The target is a transcription elongation factor GreA/GreB C-terminal domain-containing protein from Actinomycetes.

Target sequence: MSERQTPDADTKRRVVDALTERVREELAATQAKVDSEQAASELDPEDVVRADDQSQADDAGDLKPLLERSASRQQEILDAIEALDFSETDTARPGAVIGFDGDRYVLGVVADAFEVDGITYEGIAPDAPVAAAVDGLSAGDSFPIGTRTVRLDFVI

Starting minibinder sequence: SNYYKEDEKLVKEADELVDFFAYIDPELTIEIFRKYIKKLKNPKFRKELEEEKKRFENRVYLQ

A model of the two together, with the target as the first chain:
Amino acid sequence: MSERQTPDADTKRRVVDALTERVREELAATQAKVDSEQAASELDPEDVVRADDQSQADDAGDLKPLLERSASRQQEILDAIEALDFSETDTARPGAVIGFDGDRYVLGVVADAFEVDGITYEGIAPDAPVAAAVDGLSAGDSFPIGTRTVRLDFVI
Amino acid sequence: SNYYKEDEKLVKEADELVDFFAYIDPELTIEIFRKYIKKLKNPKFRKELEEEKKRFENRVYLQ
């Protein structure tokens, strides 16, 4: 039950690679859907004739702008990840992998839970209150989460 | 060729899109539900997807 050791540098590299790959795959899938919506619109000659009359009945055109905005947001997330410094660190800062309460996080990224080697990691967004509370701390330091005081288990 | 066979594909597409965007873009997720509900011909599938949309909206707007 105590086999969850502090991750090492090789594990951190795999975590960052898995995170980056997931975001790239999500972006590629979103862009594929944008392309599919564009192709469907171009193959329907009635779009041109009925665009103004069909705004509610033909939502395909309306969905594409929303998909494009989502793709732009995902690209921003990917760019932010690629701009982070993921080198090893002894203090919590954007780009660190940290642990507390038996859970593991990548600090400074927007990401849902993902697994590496059977262990779950999750992003802590750069503007999250926890990110501010933990900034600059080292393993063994404490910080507040809501009404609780939590101890930082590791930083890498 | 079968009317309802295409609906099975559409439900799978909707589910995959919702899984991708639910926590990334709630507004897009709602539009995905609306688009696919309009495409479905099977009233049972349409009702099921409408109920899923309601559960999603309650989760997003109650928080």

Every structure and binding outcome here is predicted by computation, and none has been measured.

Can you tell me whether E31→K, in the binder's second helix, improves or worsens binding to the target?

Prediction: It likely worsens it. The edit reverses a charge, but neither the starting design nor the variant can be placed reliably on the target, so contacts cannot explain the difference. The starting design remains the current lead.

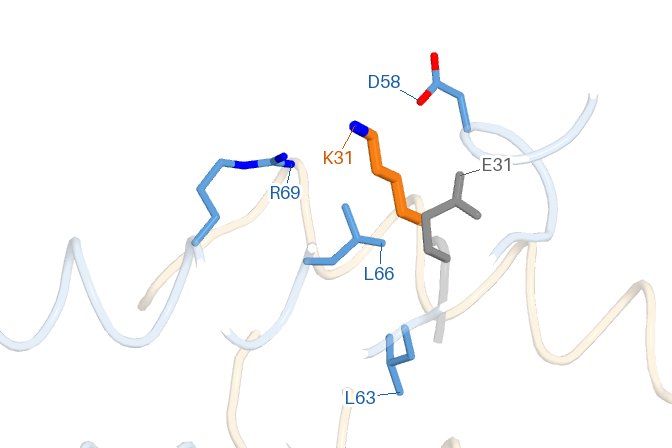
Binder edit E31→K near target D58, L63, L66 and R69, with the old side chain in gray, the new one in orange and target residues in blue. Dashes in these pictures mark polar contacts in a single prediction; a bond that most other predictions lack is treated as absent in the text.

Does Y23→K, near the end of the binder's first helix, damage binding to the target?

Prediction: It doesn't; modelled binding improves. The binder now settles into a defined position, with K23 just grazing target D112. A lysine may suit that acidic neighbour better than a tyrosine does, though so faint a contact is a thin explanation. Y23→K is carried forward.

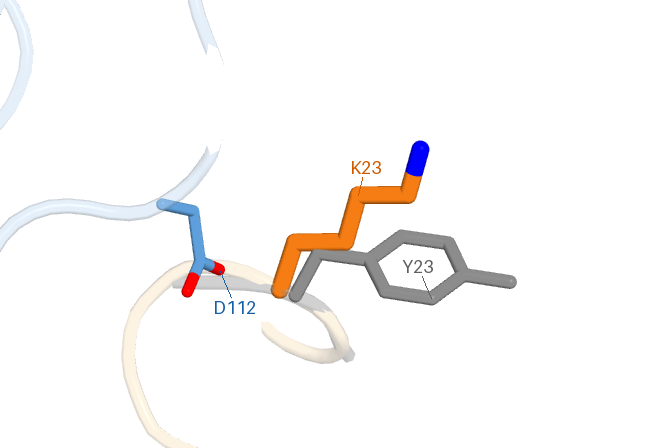
Y23→K beside target D112, with the old binder laid onto the new pose.

Would you expect F20→L, in the binder's first helix, to destabilise the complex?

Prediction: No, complex stability likely stays about the same. Binder F20 rests against target A29, whereas leucine finds no lasting partner. That contact therefore seems to contribute little at this stage. The current lead keeps F20.

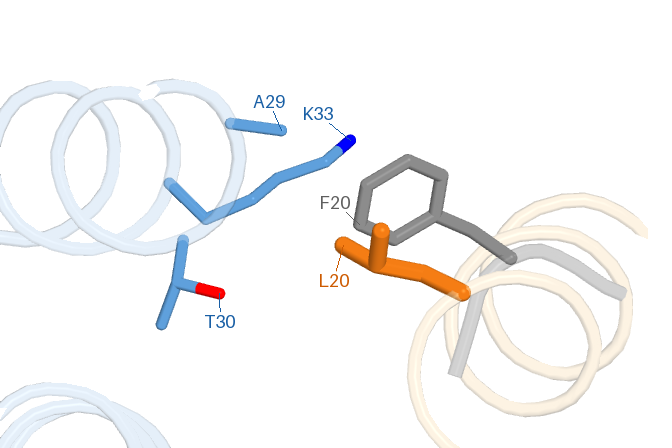
F20→L with target A29, T30 and K33.

Suppose D25→E were introduced into the loop between the binder's first two helices. What would happen to its binding?

Prediction: It would probably weaken greatly. Binder D25 hydrogen-bonds to target S70, and with glutamate the binder no longer docks convincingly. The charge is unchanged, which suggests that the extra methylene puts the carboxylate in the wrong place or disturbs the loop. D25 stays.

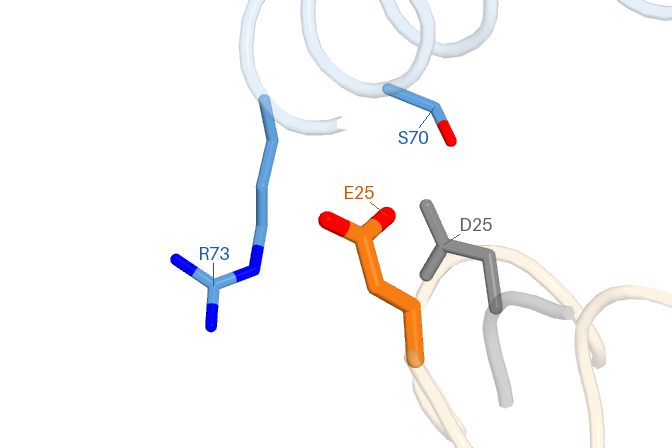
D25→E with target S70 and R73.

Does I24→Q, at the end of the binder's first helix, favour or disfavour binding?

Prediction: It is expected to disfavour binding. Binder I24 lies against target E26 and Q74, and glutamine trades that packing for a hydrogen bond to Q74. Polar side chains have nonpolar stems, and covering them may be worth more here than a bond that competes with water. The edit is dropped.

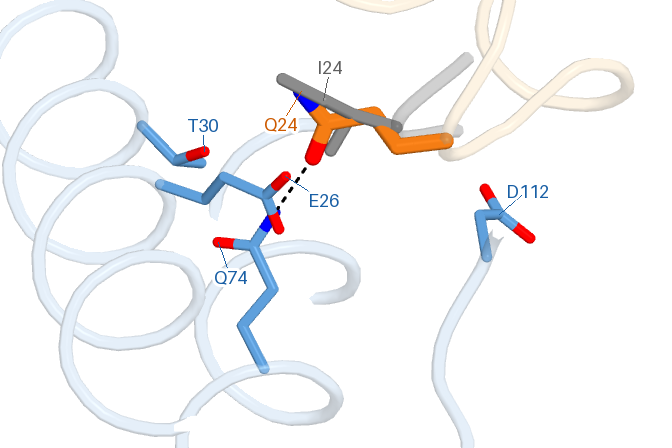
I24→Q among target E26, T30, Q74 and D112.

What does K35→F, in the binder's second helix, do to the strength of the complex?

Prediction: It likely strengthens it. The lysine meets only target L63, while phenylalanine spreads across target A60, G61, D62 and L63, and the binder shifts its position. A flat ring plausibly fits the surface left open by alanine and glycine while still reaching the leucine. K35→F joins Y23→K in the current lead.

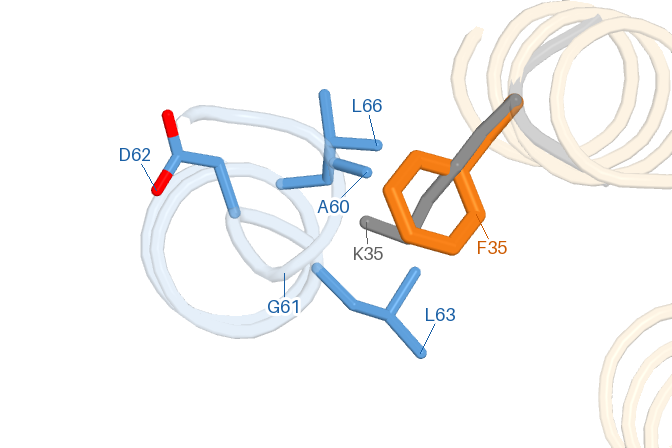
K35→F with target A60, G61, D62, L63 and L66, the old binder laid onto the new pose.

Can you tell me whether L28→A, early in the binder's second helix, improves or worsens binding?

Prediction: It likely improves it. Binder L28 presses on target L66 and S70, whereas alanine only brushes these and R73. Its neighbours gain: binder E27 now lies against target R73 and forms a salt bridge with it, and binder I32 reaches target L66. The smaller side chain may let the helix seat more closely. L28→A is carried forward.

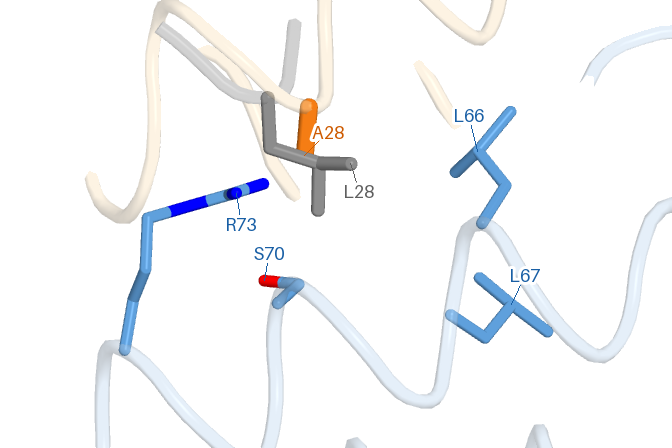
L28→A with target L66, L67, S70 and R73.

Does F21→L, in the binder's first helix, damage binding to the target?

Prediction: It does; modelled binding suffers. Binder F21 nestles among target T30, K33 and L67, but leucine only skims T30, L67, S70 and Q74. Binder F20 picks up target T30, apparently without making up the loss. The site seems to need the ring's bulk as well as its hydrophobicity, and F21 stays.

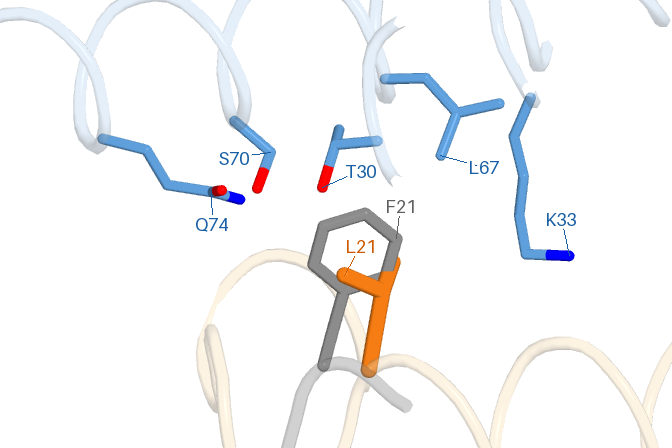
F21→L with target T30, K33, L67, S70 and Q74.

Would you expect E31→L, in the binder's second helix, to destabilise the complex?

Prediction: Yes, the complex is likely much less stable. In the current lead, binder E31 rests on target L66 and forms salt bridges with target R69 and R73. Leucine keeps the L66 contact, and binder F20 gains target T30, but the salt bridges vanish. Their loss is the probable cost, and the edit is dropped.

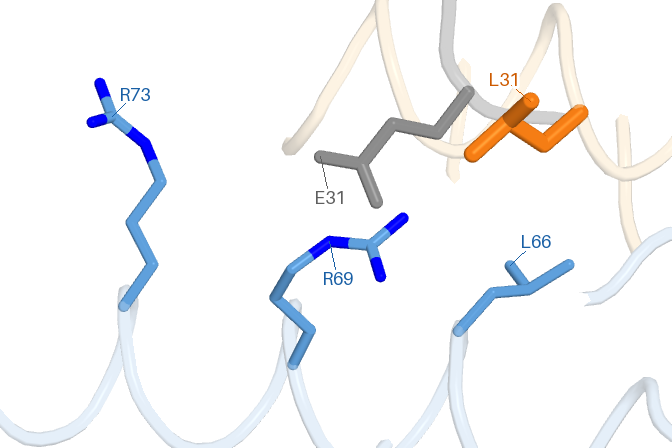
E31→L with target L66, R69 and R73.

Suppose E31→W were introduced at the same binder position. What would happen to binding?

Prediction: It would probably weaken sharply. Tryptophan also touches target L66 but cannot form salt bridges with the arginines. Binder F20 gains target T30, while binder F21 loses its packing with target K33 and binder E27 its packing with target R73. Bulk appears to be no substitute for charge and may unsettle the neighbours. E31 stays.

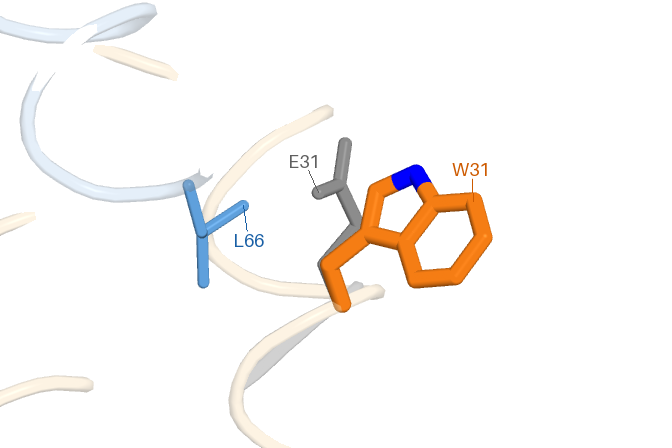
E31→W beside target L66, with the old binder laid onto the new pose.

Does D25→L, in the loop after the binder's first helix, favour or disfavour binding?

Prediction: It strongly disfavours modelled binding. Binder D25 now has a salt bridge with target R73 as well as its hydrogen bond to target S70. Leucine can make neither, and the variant has no dependable placement. Together with the glutamate result, this suggests that both the charge and the short reach of aspartate matter. D25 is retained.

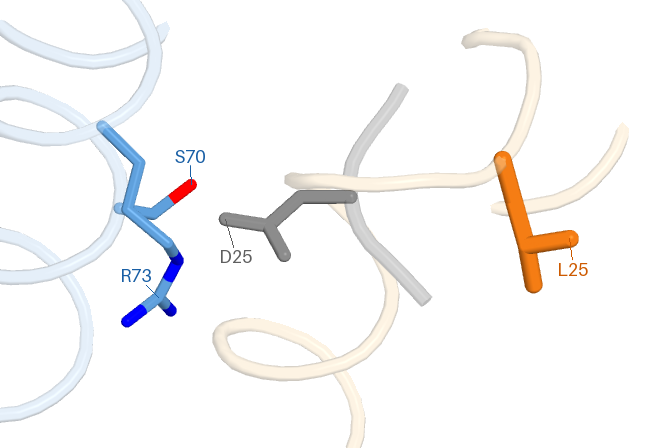
D25→L with target S70 and R73, the variant laid onto the earlier design's pose.

What does I24→Q do to the strength of the complex now that the binder carries F35 and A28?

Prediction: It is expected to weaken it greatly. This time glutamine keeps contact with target E26 while replacing isoleucine's packing against target Q74 with a hydrogen bond. Binder F20 gains target T30, but binder F21 slips off target K33. Again, a polar bond seems a poor exchange for isoleucine's fit, and I24 stays.

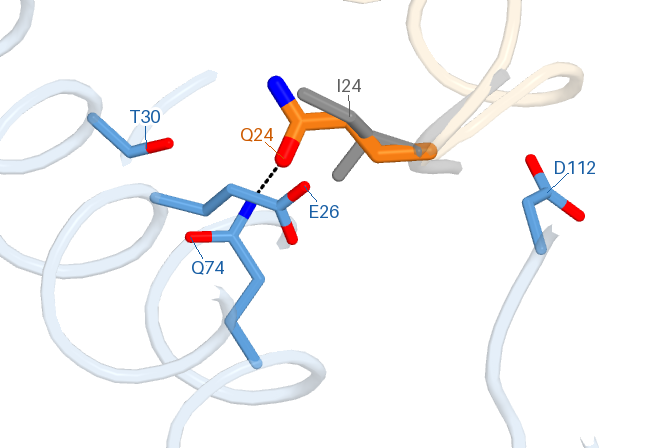
I24→Q with target E26, T30, Q74 and D112.

Can you tell me whether I24→Y, at the same binder position, improves or worsens binding?

Prediction: It likely makes it far worse. Where isoleucine sits against target E26 and Q74, tyrosine leaves the binder without a credible docked position. The long ring may be too large for this spot, though there are no reliable new contacts to confirm that. The current lead is unchanged.

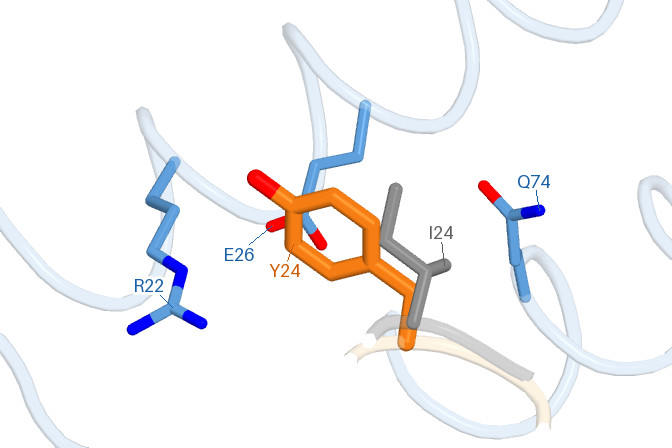
I24→Y with target R22, E26 and Q74, the variant laid onto the earlier design's pose.

Does F35→K, restoring the original residue in the binder's second helix, damage binding?

Prediction: It does; computed binding suffers badly. The ring that covers target A60 through L63 is gone, and the binder's placement becomes uncertain. Even with A28 present, the interface appears to depend on this nonpolar anchor. F35 stays.

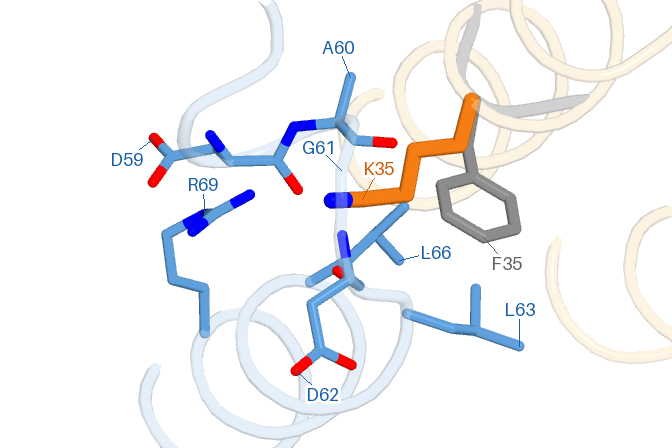
F35→K with target D59 through L63, L66 and R69, the variant laid onto the earlier design's pose.

Would you expect E27→N, at the start of the binder's second helix, to destabilise the complex?

Prediction: No, complex stability likely stays about the same. Binder E27 lies along target R73 and pairs with its charge, while asparagine hardly reaches it. This salt bridge seems dispensable, perhaps because binder D25 and E31 already pair with the same arginine. With no clear gain, the edit is not kept.

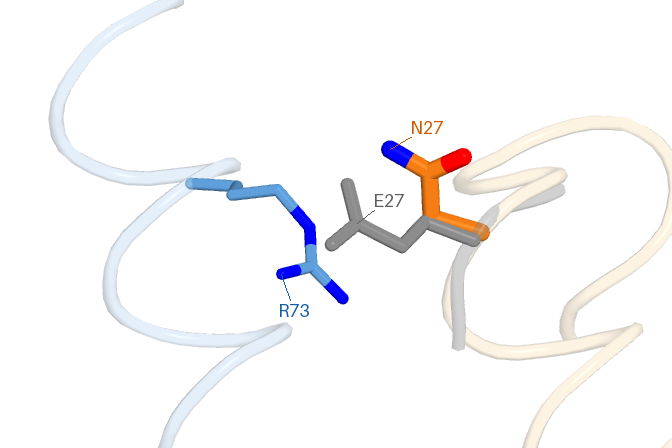
E27→N beside target R73.

Suppose N58→K were introduced into the binder's third helix. What would happen to its binding?

Prediction: It would probably weaken. Neither residue makes a lasting contact with the target. Elsewhere, binder F20 gains packing against target T30 and binder D25 against target S70, so the contacts do not explain the decline. N58 stays.

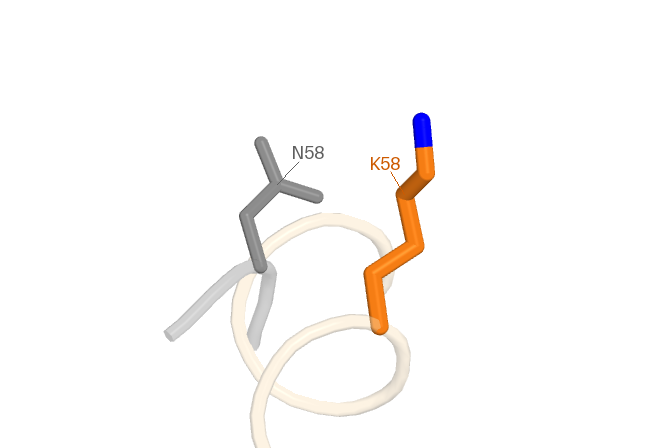
N58→K, with no target residue close enough to be drawn.

Does F35→P, in the binder's second helix, favour or disfavour binding?

Prediction: It is expected to disfavour binding heavily. The variant gives up phenylalanine's contact with target A60 through L63 and finds no settled position. Proline lacks both the broad ring and the backbone hydrogen-bond donor that a helix uses, so it may distort the helix as well as remove the anchor. F35 is retained.

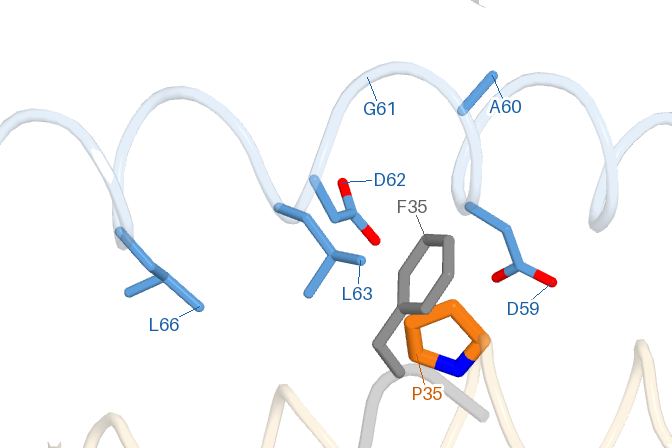
F35→P with target D59 through L63 and L66.

What does E27→I, at the start of the binder's second helix, do to the strength of the complex?

Prediction: It likely strengthens it. Isoleucine gives up the salt bridge with target R73 but still lies against that side chain. Since asparagine loses the charge at no apparent cost, the gain plausibly comes from a better nonpolar fit along the arginine's stem. E27→I enters the current lead.

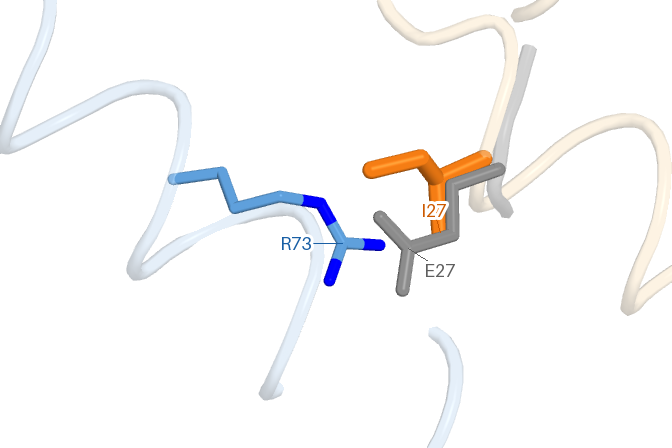
E27→I beside target R73.

Can you tell me whether I24→N, at the end of the binder's first helix, improves or worsens binding?

Prediction: It likely makes it much worse. Isoleucine's packing against target E26 and Q74 gives way to glancing contact with target R22, E26 and D112. Asparagine is probably too small and polar to fill the same space. I24 stays.

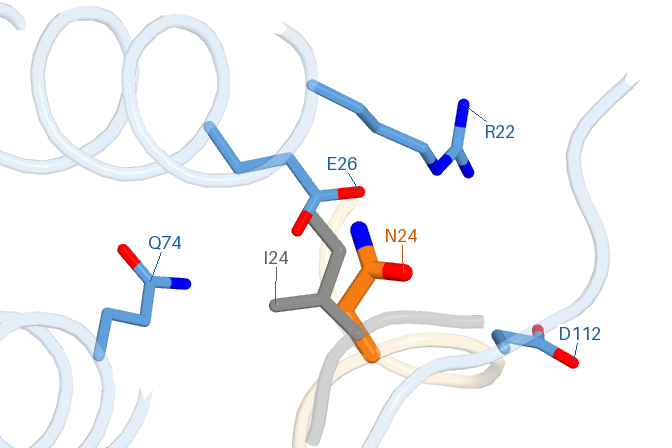
I24→N with target R22, E26, Q74 and D112.

The best design overall carries Y23→K + E27→I + L28→A + K35→F. It is predicted to bind far better than the starting design, with a confidently modelled interface.

Final sequence: SNYYKEDEKLVKEADELVDFFAKIDPIATIEIFRFYIKKLKNPKFRKELEEEKKRFENRVYLQ

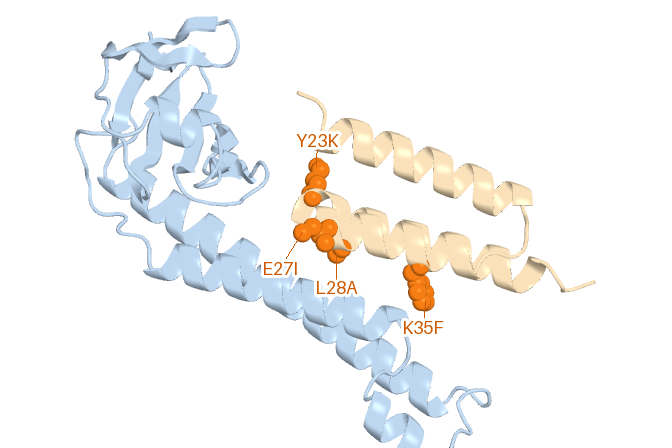
The whole final complex, with the target in pale blue, the binder in pale orange and the side chains that differ from the start as orange spheres.

Against this target, the predictions favour aromatic anchors combined with well-placed acids. Binder F21 supplies a ring for target T30, K33 and L67, and binder F35 supplies one that ends up against target D62 and L63. Binder D25 offers a short acid to target S70 and R73, while binder E31 lies on target L66 and pairs with R69 and R73.

Around these, the predictions favour branched nonpolar side chains against the target's long polar ones: binder I24 on target E26 and Q74, and binder I27 on target R73. They also prefer a small residue at binder position 28 and, for less clear reasons, lysine over tyrosine at 23. Binder L17 on target K33 and L63, and binder I32 on target L66, add packing that no variant tests directly. Binder F20 meets target A29 and K33, and tolerates leucine in an early lead.

The changes the predictions discourage in the binder are shrinking F21 to leucine, putting an amide or a bulky ring at 24, lengthening or neutralising D25, removing the acid at 31, and placing lysine or proline at 35. Lysine at 58 is also disfavoured, although it lies away from the interface.